# Side-chain substitutions in a minibinder against NADH-quinone oxidoreductase subunit C

A surface that mixes aromatic rings, leucines and prolines with serines, histidines and charged groups poses a chemical problem: a binder has to cover the nonpolar patches while accommodating the polar groups between them. The site considered here, on bacterial NADH-quinone oxidoreductase subunit C, spreads such a mixture over helices, strands and loops. The binder is a 69-residue protein with two helices joined by a loop. All structures and outcomes below come from computed predictions of the interface, and no affinity has been measured.

Target sequence: MDMAINKLQAQFPDEIVDVYEFRGDATVTVKPEKLVEICEFLRDDPETSFRYLSSVSGVDYHPASPRFAATYHLYSHQNRNRIALKAFCANDDAPALPSVVSVWSTADWHEREAYDLVGIKFSGHPDLRRILTPPECEGYHPLRKDYPQEGY

Starting binder sequence: SDKDYLRRFLREDYEAQVRFLDEIYRRILRKFAGILSAAERREVGENYRARLRELEEQYQAALREVARQ

In silico complex, binder last:
């Protein structure tokens, strides 16, 4: 089992919802409330050292509930190791997660991308606004599954 | 070597993100073809290019970190 998973389970035993491993790649689903603390731990612990955030991807699991999640792809140069964190939004009608910009500054653009494409808001983001879609698309998020394929 | 592995991983990750961004850009233009003015289409293009620059900056910064190790 991945050393990072063992450390997460030891440090955050009540926060781990699920652990999935396939071909050496691990995805750990965590409760959203302590997401920032979990990310800080993974970045700062000398043995995990996940100092690189590759991406934040929003996911729409419609028609499942909880419907919306973000997946955080992390890399440790020190360990040549990657891990994915997943956090589900508690409210399908107003999907939100804490921002991790305070942990990795590259999250700024990644979170704007997830907000734009899927509609997850990131609490504490310094300037949360669309990155690609124009203002005329207010209320529309291109990667949501229950939207029409064509606008007009 | 470890550095060669890290550089390959970073390149592949960067290239995947560029391909994803291009697909999303093309999807936006296709979905809103009848709605967007010429000025708005240019703005979407500028936003796309700005995001590409941010991805490249992230990639180059990561390469510099590998070189320092």

Each design is made from, and compared with, the current lead, meaning the best design up to that point. Residues belong to the binder unless marked as the target's.

## L10M/V44F/N47M

In the starting design, L10 in helix 1 rests against target Y52, while V44 and N47 in helix 2 meet target P134 and L132, respectively. With all three replaced, predicted binding is greatly reduced. The model cannot place this binder reliably, so no contacts explain the loss. Crowding by the larger F44 is possible, but no single substitution can be blamed.

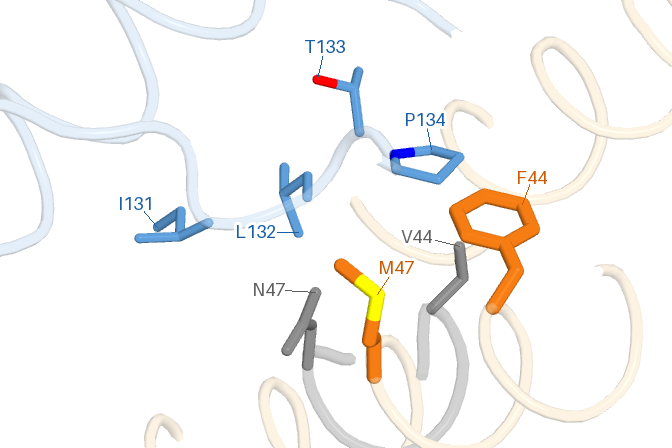
N47M and V44F beside target L132 and P134, with old side chains in gray, new ones in orange and target residues in blue. Dashes in these pictures mark polar contacts in a single prediction; the discussion ignores those that don't recur across predictions.

## K31R/V44A/A62D

K31 in helix 1 touches target Y140 and hydrogen-bonds to the backbone of target P148. In helix 2, V44 and A62 contact target P134 and Y52. The substituted design scores below the start, and its position on the target is uncertain. Less nonpolar surface at 44 or a carboxylate beside an aromatic ring could contribute, though neither is tested alone.

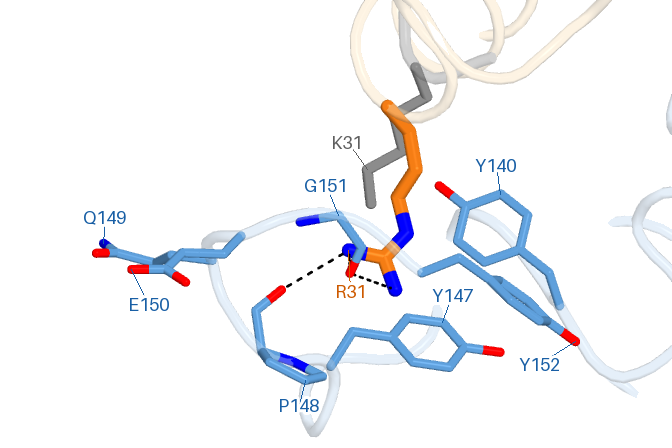
K31R with target Y140 and the target segment from Y147 to Y152.

## E54Q

E54 in helix 2 lies against the indole of target W109. Exchanging its carboxylate for an amide makes the modelled interaction much stronger, and this design becomes the current lead. Q54 keeps the same partner, while Q17 gains a hydrogen bond to target S54 and R51 gains contact with target L132. Glutamine probably preserves the fit of glutamate while costing less to withdraw from water.

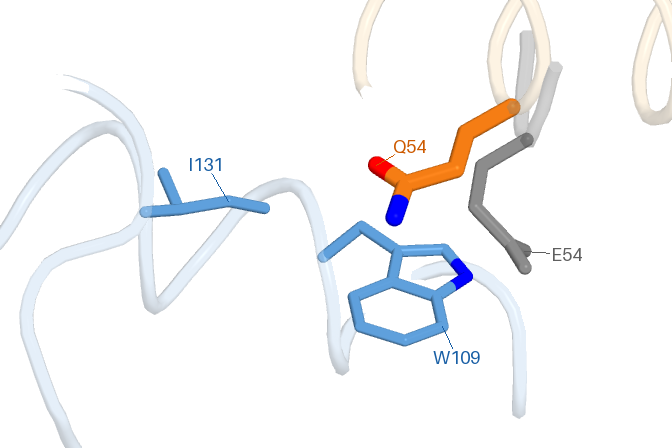
E54Q beside target W109 and I131.

## Q54V

Valine now replaces the glutamine resting on target W109. The result is a far poorer predicted binder, and Q54 stays. V54 still touches the indole, but Q17 loses a hydrogen bond to target S54 and L21 loses contact with target L132. Neutrality alone appears insufficient, and a short, β-branched side chain may seat the helices differently.

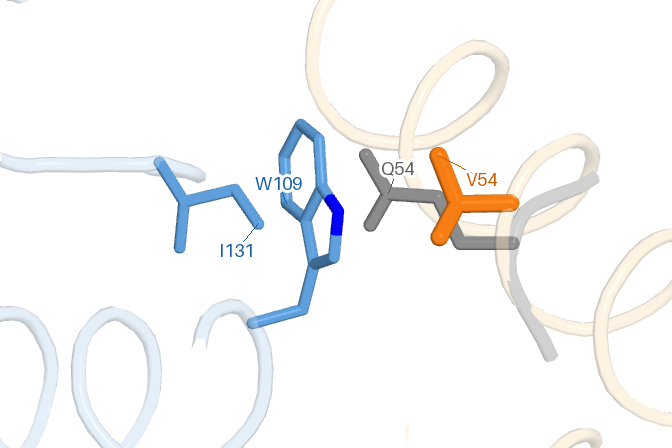
Q54V next to target W109 and I131.

## Q17R

Q17 in helix 1 hydrogen-bonds to both the side chain and the backbone of target S54. Arginine here is expected to hurt badly and is not retained. R17 leans on target S55 and makes neither bond, and new contacts from K31 and L36 do not compensate. The space near these serines may accommodate a long, charged group poorly.

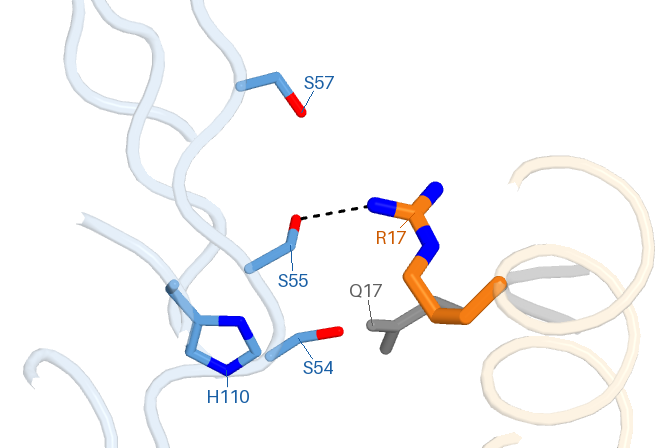
Q17R among target S54, S55, S57 and H110.

## F9G/A33Q/Q54H

F9 in helix 1 contacts target Y75, A33 in the loop has no consistent partner, and Q54 meets target W109. Together the substitutions reduce predicted binding. H54 remains on the indole, Q33 stays free, and the G9 backbone hydrogen-bonds to target Y75. D13 and R27 gain contacts, while Y5, L6 and Q17 lose some. Glycine removes a ring and tends to destabilize helices, a plausible cost that cannot be separated from the other substitutions.

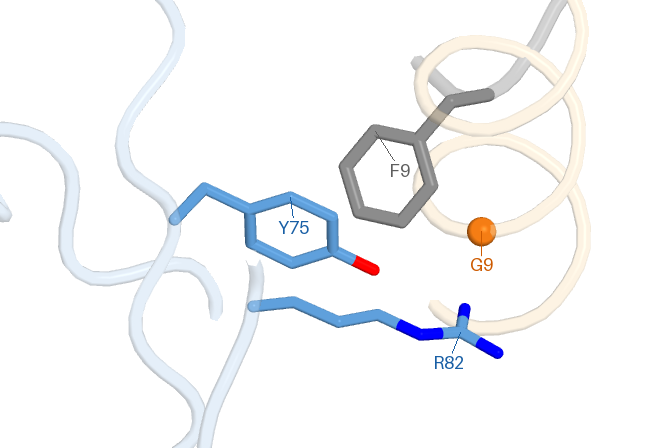
F9G near target Y75 and R82.

## R27W

R27 in helix 1 lies along target L143. With tryptophan in its place, the design scores below the current lead. W27 instead contacts target Y140 and P142, while F9 reaches target R82 and both A62 and E65 reach target H77. These additions do not explain the decline, although the bulky ring may shift the binder into a less favorable position.

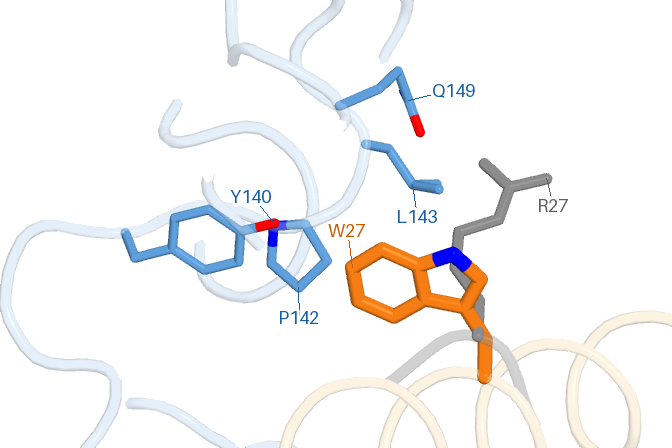
R27W with target Y140, P142, L143 and Q149.

## L6Q

L6, early in helix 1, sits against target Y75 and H77. Predicted binding is essentially unchanged with glutamine, and the current lead keeps leucine. Q6 only grazes those rings, which suggests that close nonpolar packing at this position contributes little.

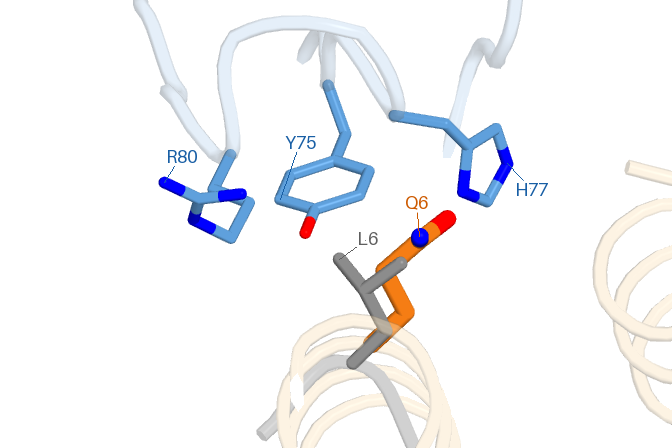
L6Q beside target Y75, H77 and R80.

## D13N/Q17R/R27D

All three positions lie in helix 1, where D13 and Q17 hydrogen-bond to target S54 and R27 contacts target L143. The modelled interaction gets much weaker. N13 and D27 make only marginal contact, L21 leaves target L132, and Q58 loses its bond to the backbone of target S54. R17 touches target S55 and forms a salt bridge with target E113. Since Q17R is strongly unfavorable alone, it may account for much of the loss despite this ion pair.

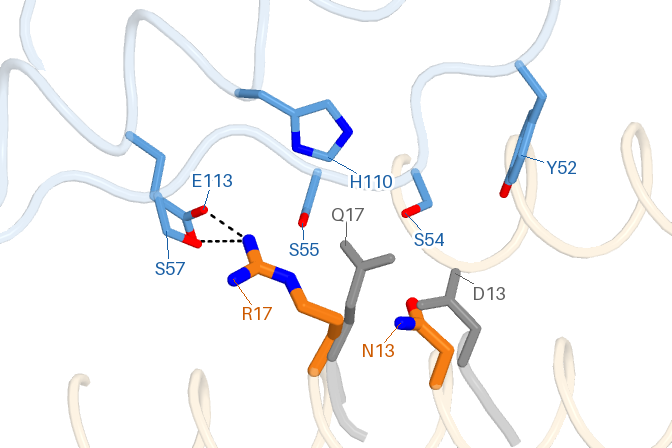
Q17R and D13N near target S54, S55 and E113.

## I24L

I24 in helix 1 fits against target L117 and L143. Its isomer leucine gives a much poorer predicted binder. L24 keeps both partners and adds target L132, so the contacts alone offer no explanation. This nonpolar patch may be sensitive to where the side chain branches, even at constant volume.

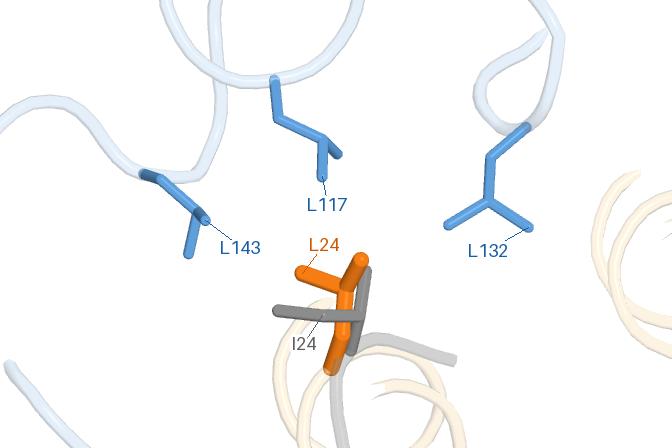
I24L among target L117, L132 and L143.

## R51L

R51 in helix 2 contacts target W109, I131 and L132, hydrogen-bonds to target H110 and forms a salt bridge with target E113. Substituting leucine is expected to hurt, so arginine stays. L51 still meets target W109 and I131, and several helix 1 contacts rearrange. The likely cost is the guanidinium group, whose polar interactions a hydrocarbon side chain cannot reproduce.

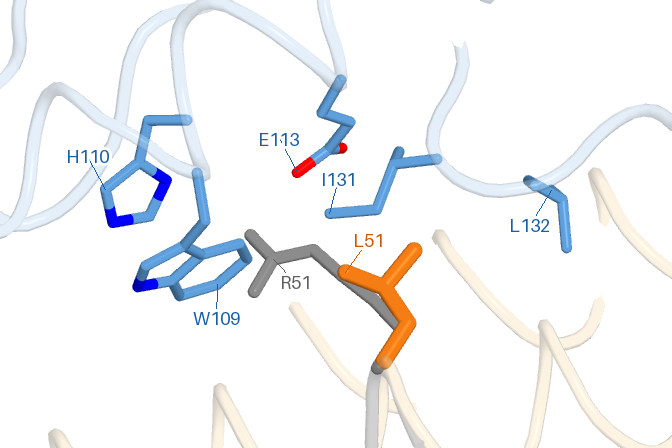
R51L with target W109, H110, E113, I131 and L132.

## D2V/F32V/N47L

At opposite ends of helix 1, D2 forms a salt bridge with target R80 and F32 nestles among target C137, Y140 and P142. N47 hydrogen-bonds to the backbone of target L132. The triple substitution scores far below the current lead. V2 and L47 stay in contact but lose those polar bonds, and V32 only brushes target C137, although L36 gains packing nearby. Any of the three losses could matter.

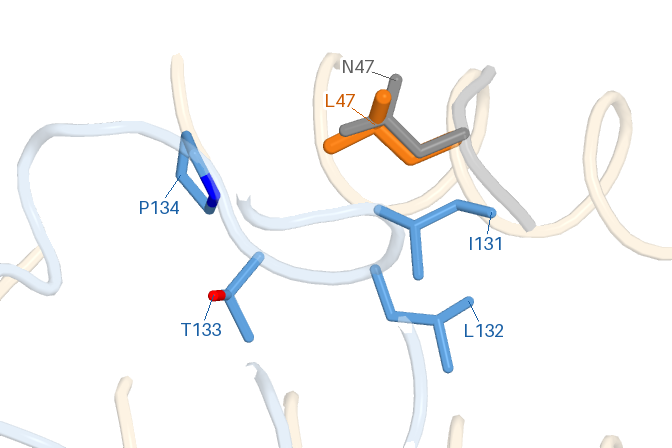
N47L beside the target segment from I131 to P134.

## E40A

E40 in helix 2 touches target E136, bringing two negative charges close together. Predicted binding is improved by alanine, and this design becomes the current lead, carrying E54Q and E40A. A40 makes only glancing contact with target P134 and E136, so the gain probably comes from relieving repulsion.

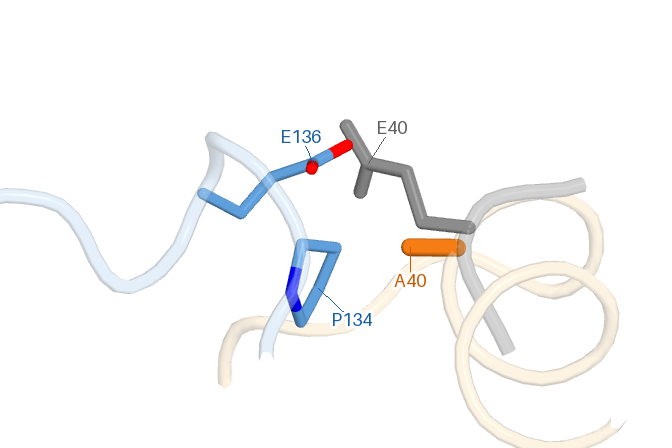
E40A near target P134 and E136.

## L6Y/R30Q/K31E

In helix 1 of the current lead, L6 contacts target Y75 and R30 contacts target E150. K31 touches target Q149 and hydrogen-bonds to the target backbone at P142, P148 and Y152. The substituted design scores about level with the current lead and is not adopted. Y6 hydrogen-bonds to target H77 and touches target R80, Q30 has no lasting partner, and E31 hydrogen-bonds to target Y140. These positions may be tolerant, or gains and losses may cancel.

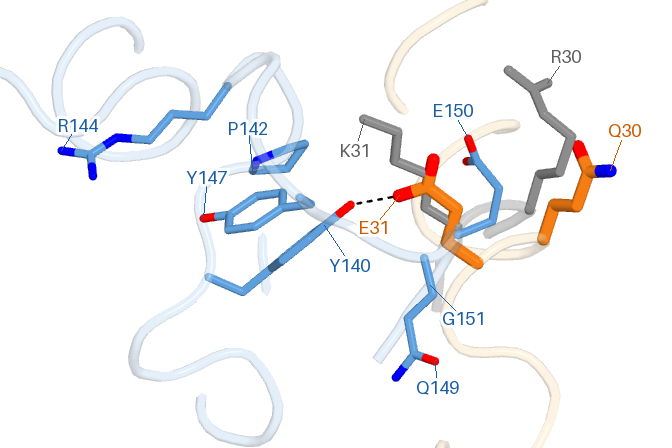
K31E and R30Q with target Y140, P142, Q149 and E150.

## L10Y/R27I/L55E

L10 contacts target Y52, R27 contacts target L143, and L55 in helix 2 scarcely reaches target H110. This combination is a better predicted binder, and all three substitutions pass into the current lead. Y10 spans target Y52 and Y75 and hydrogen-bonds to target H77, whereas I27 and E55 touch the target only lightly. F20, I28 and V66 gain packing, while L21 loses target L132 and Q17 loses its bonds to target S54. The broader aromatic contact of Y10 is a plausible contributor, but L10Y is not tested alone.

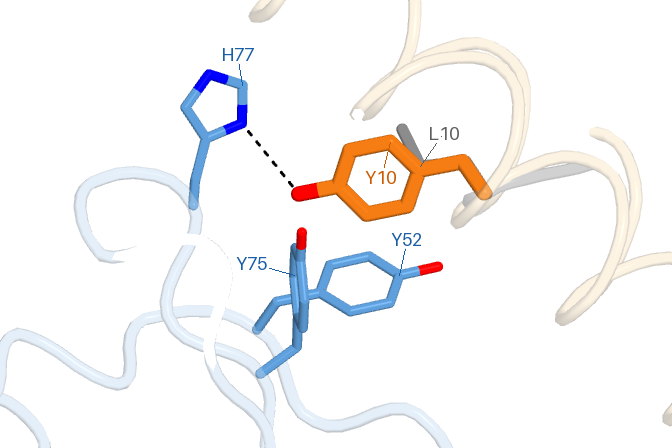
L10Y among target Y52, Y75 and H77.

## Y10F

This substitution removes the hydroxyl through which Y10, lying on target Y52 and Y75, bonds to target H77. The modelled interaction holds roughly steady, and tyrosine is kept. F10 contacts all three rings, and Q58 and A62 gain hydrogen bonds, while L6 and V66 lose contact with target H77. The hydroxyl appears dispensable when the ring remains.

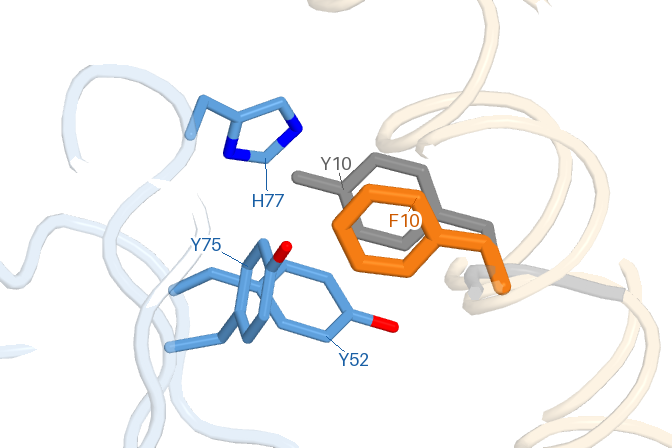
Y10F with target Y52, Y75 and H77.

## L36I

L36, in the connecting loop, rests on target P134. Isoleucine reduces predicted binding and is not carried forward. I36 merely skims target P134 and E136. Nearby, F32 loses target P142 and E43 loses target P134. Branching closer to the backbone may shorten the side chain's reach and disturb the neighboring packing.

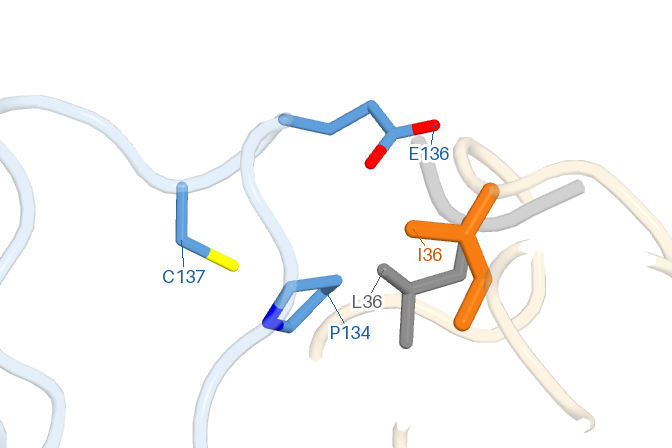
L36I beside target P134, E136 and C137.

## Y48H

Y48 in helix 2 has only faint contact with target L132. Histidine leaves predicted binding about the same, and the current lead stands. H48 is similarly peripheral, which probably explains the indifference.

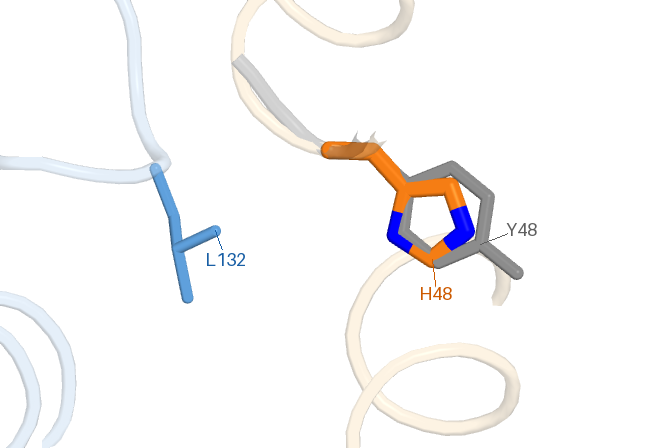
Y48H near target L132.

## The final design and what the predictions favor

The best design overall carries L10Y/R27I/E40A/E54Q/L55E. It is a far better predicted binder than the start, and its interface is modelled with confidence.

Final binder sequence: SDKDYLRRFYREDYEAQVRFLDEIYRIILRKFAGILSAAARREVGENYRARLRQEEEQYQAALREVARQ

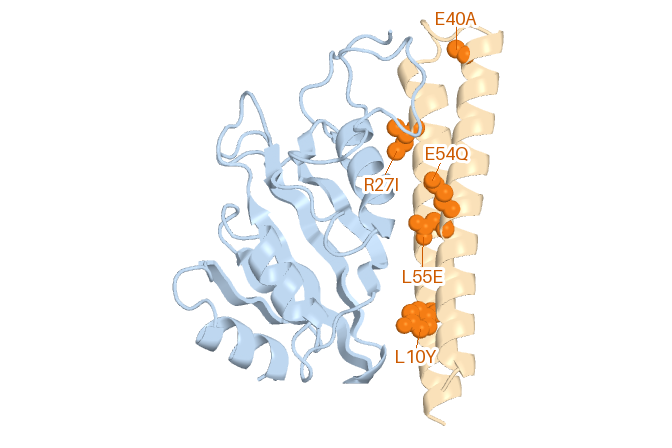
The whole final complex, with the target in pale blue, the binder in pale orange and side chains that differ from the start as orange spheres.

The predictions favor a closely fitted nonpolar face. In helix 1, F9 and either tyrosine or phenylalanine at 10 cover the target's Y52, Y75 and H77 cluster, while F20 and I24 meet target L117. I28, F32, I35, L36 and V44 line the target's loop region from L132 to Y152. Shape counts here, with isoleucine preferred at 24 and leucine at 36 over their respective isomers.

Among polar positions, single substitutions support glutamine at 54 against target W109, arginine at 51 toward target H110 and E113, and glutamine over arginine at 17. D2, D13, N47 and Q58 supply further polar links whose individual value is untested. Positions 6 and 48 appear more permissive.

The predictions disfavor glutamate at 40 beside target E136, where a small neutral alanine does better, as well as glutamate or valine at 54 and tryptophan at 27. Extra contacts alone do not ensure stronger predicted binding, which seems to depend more on matching side-chain shape and keeping charges where the target complements them.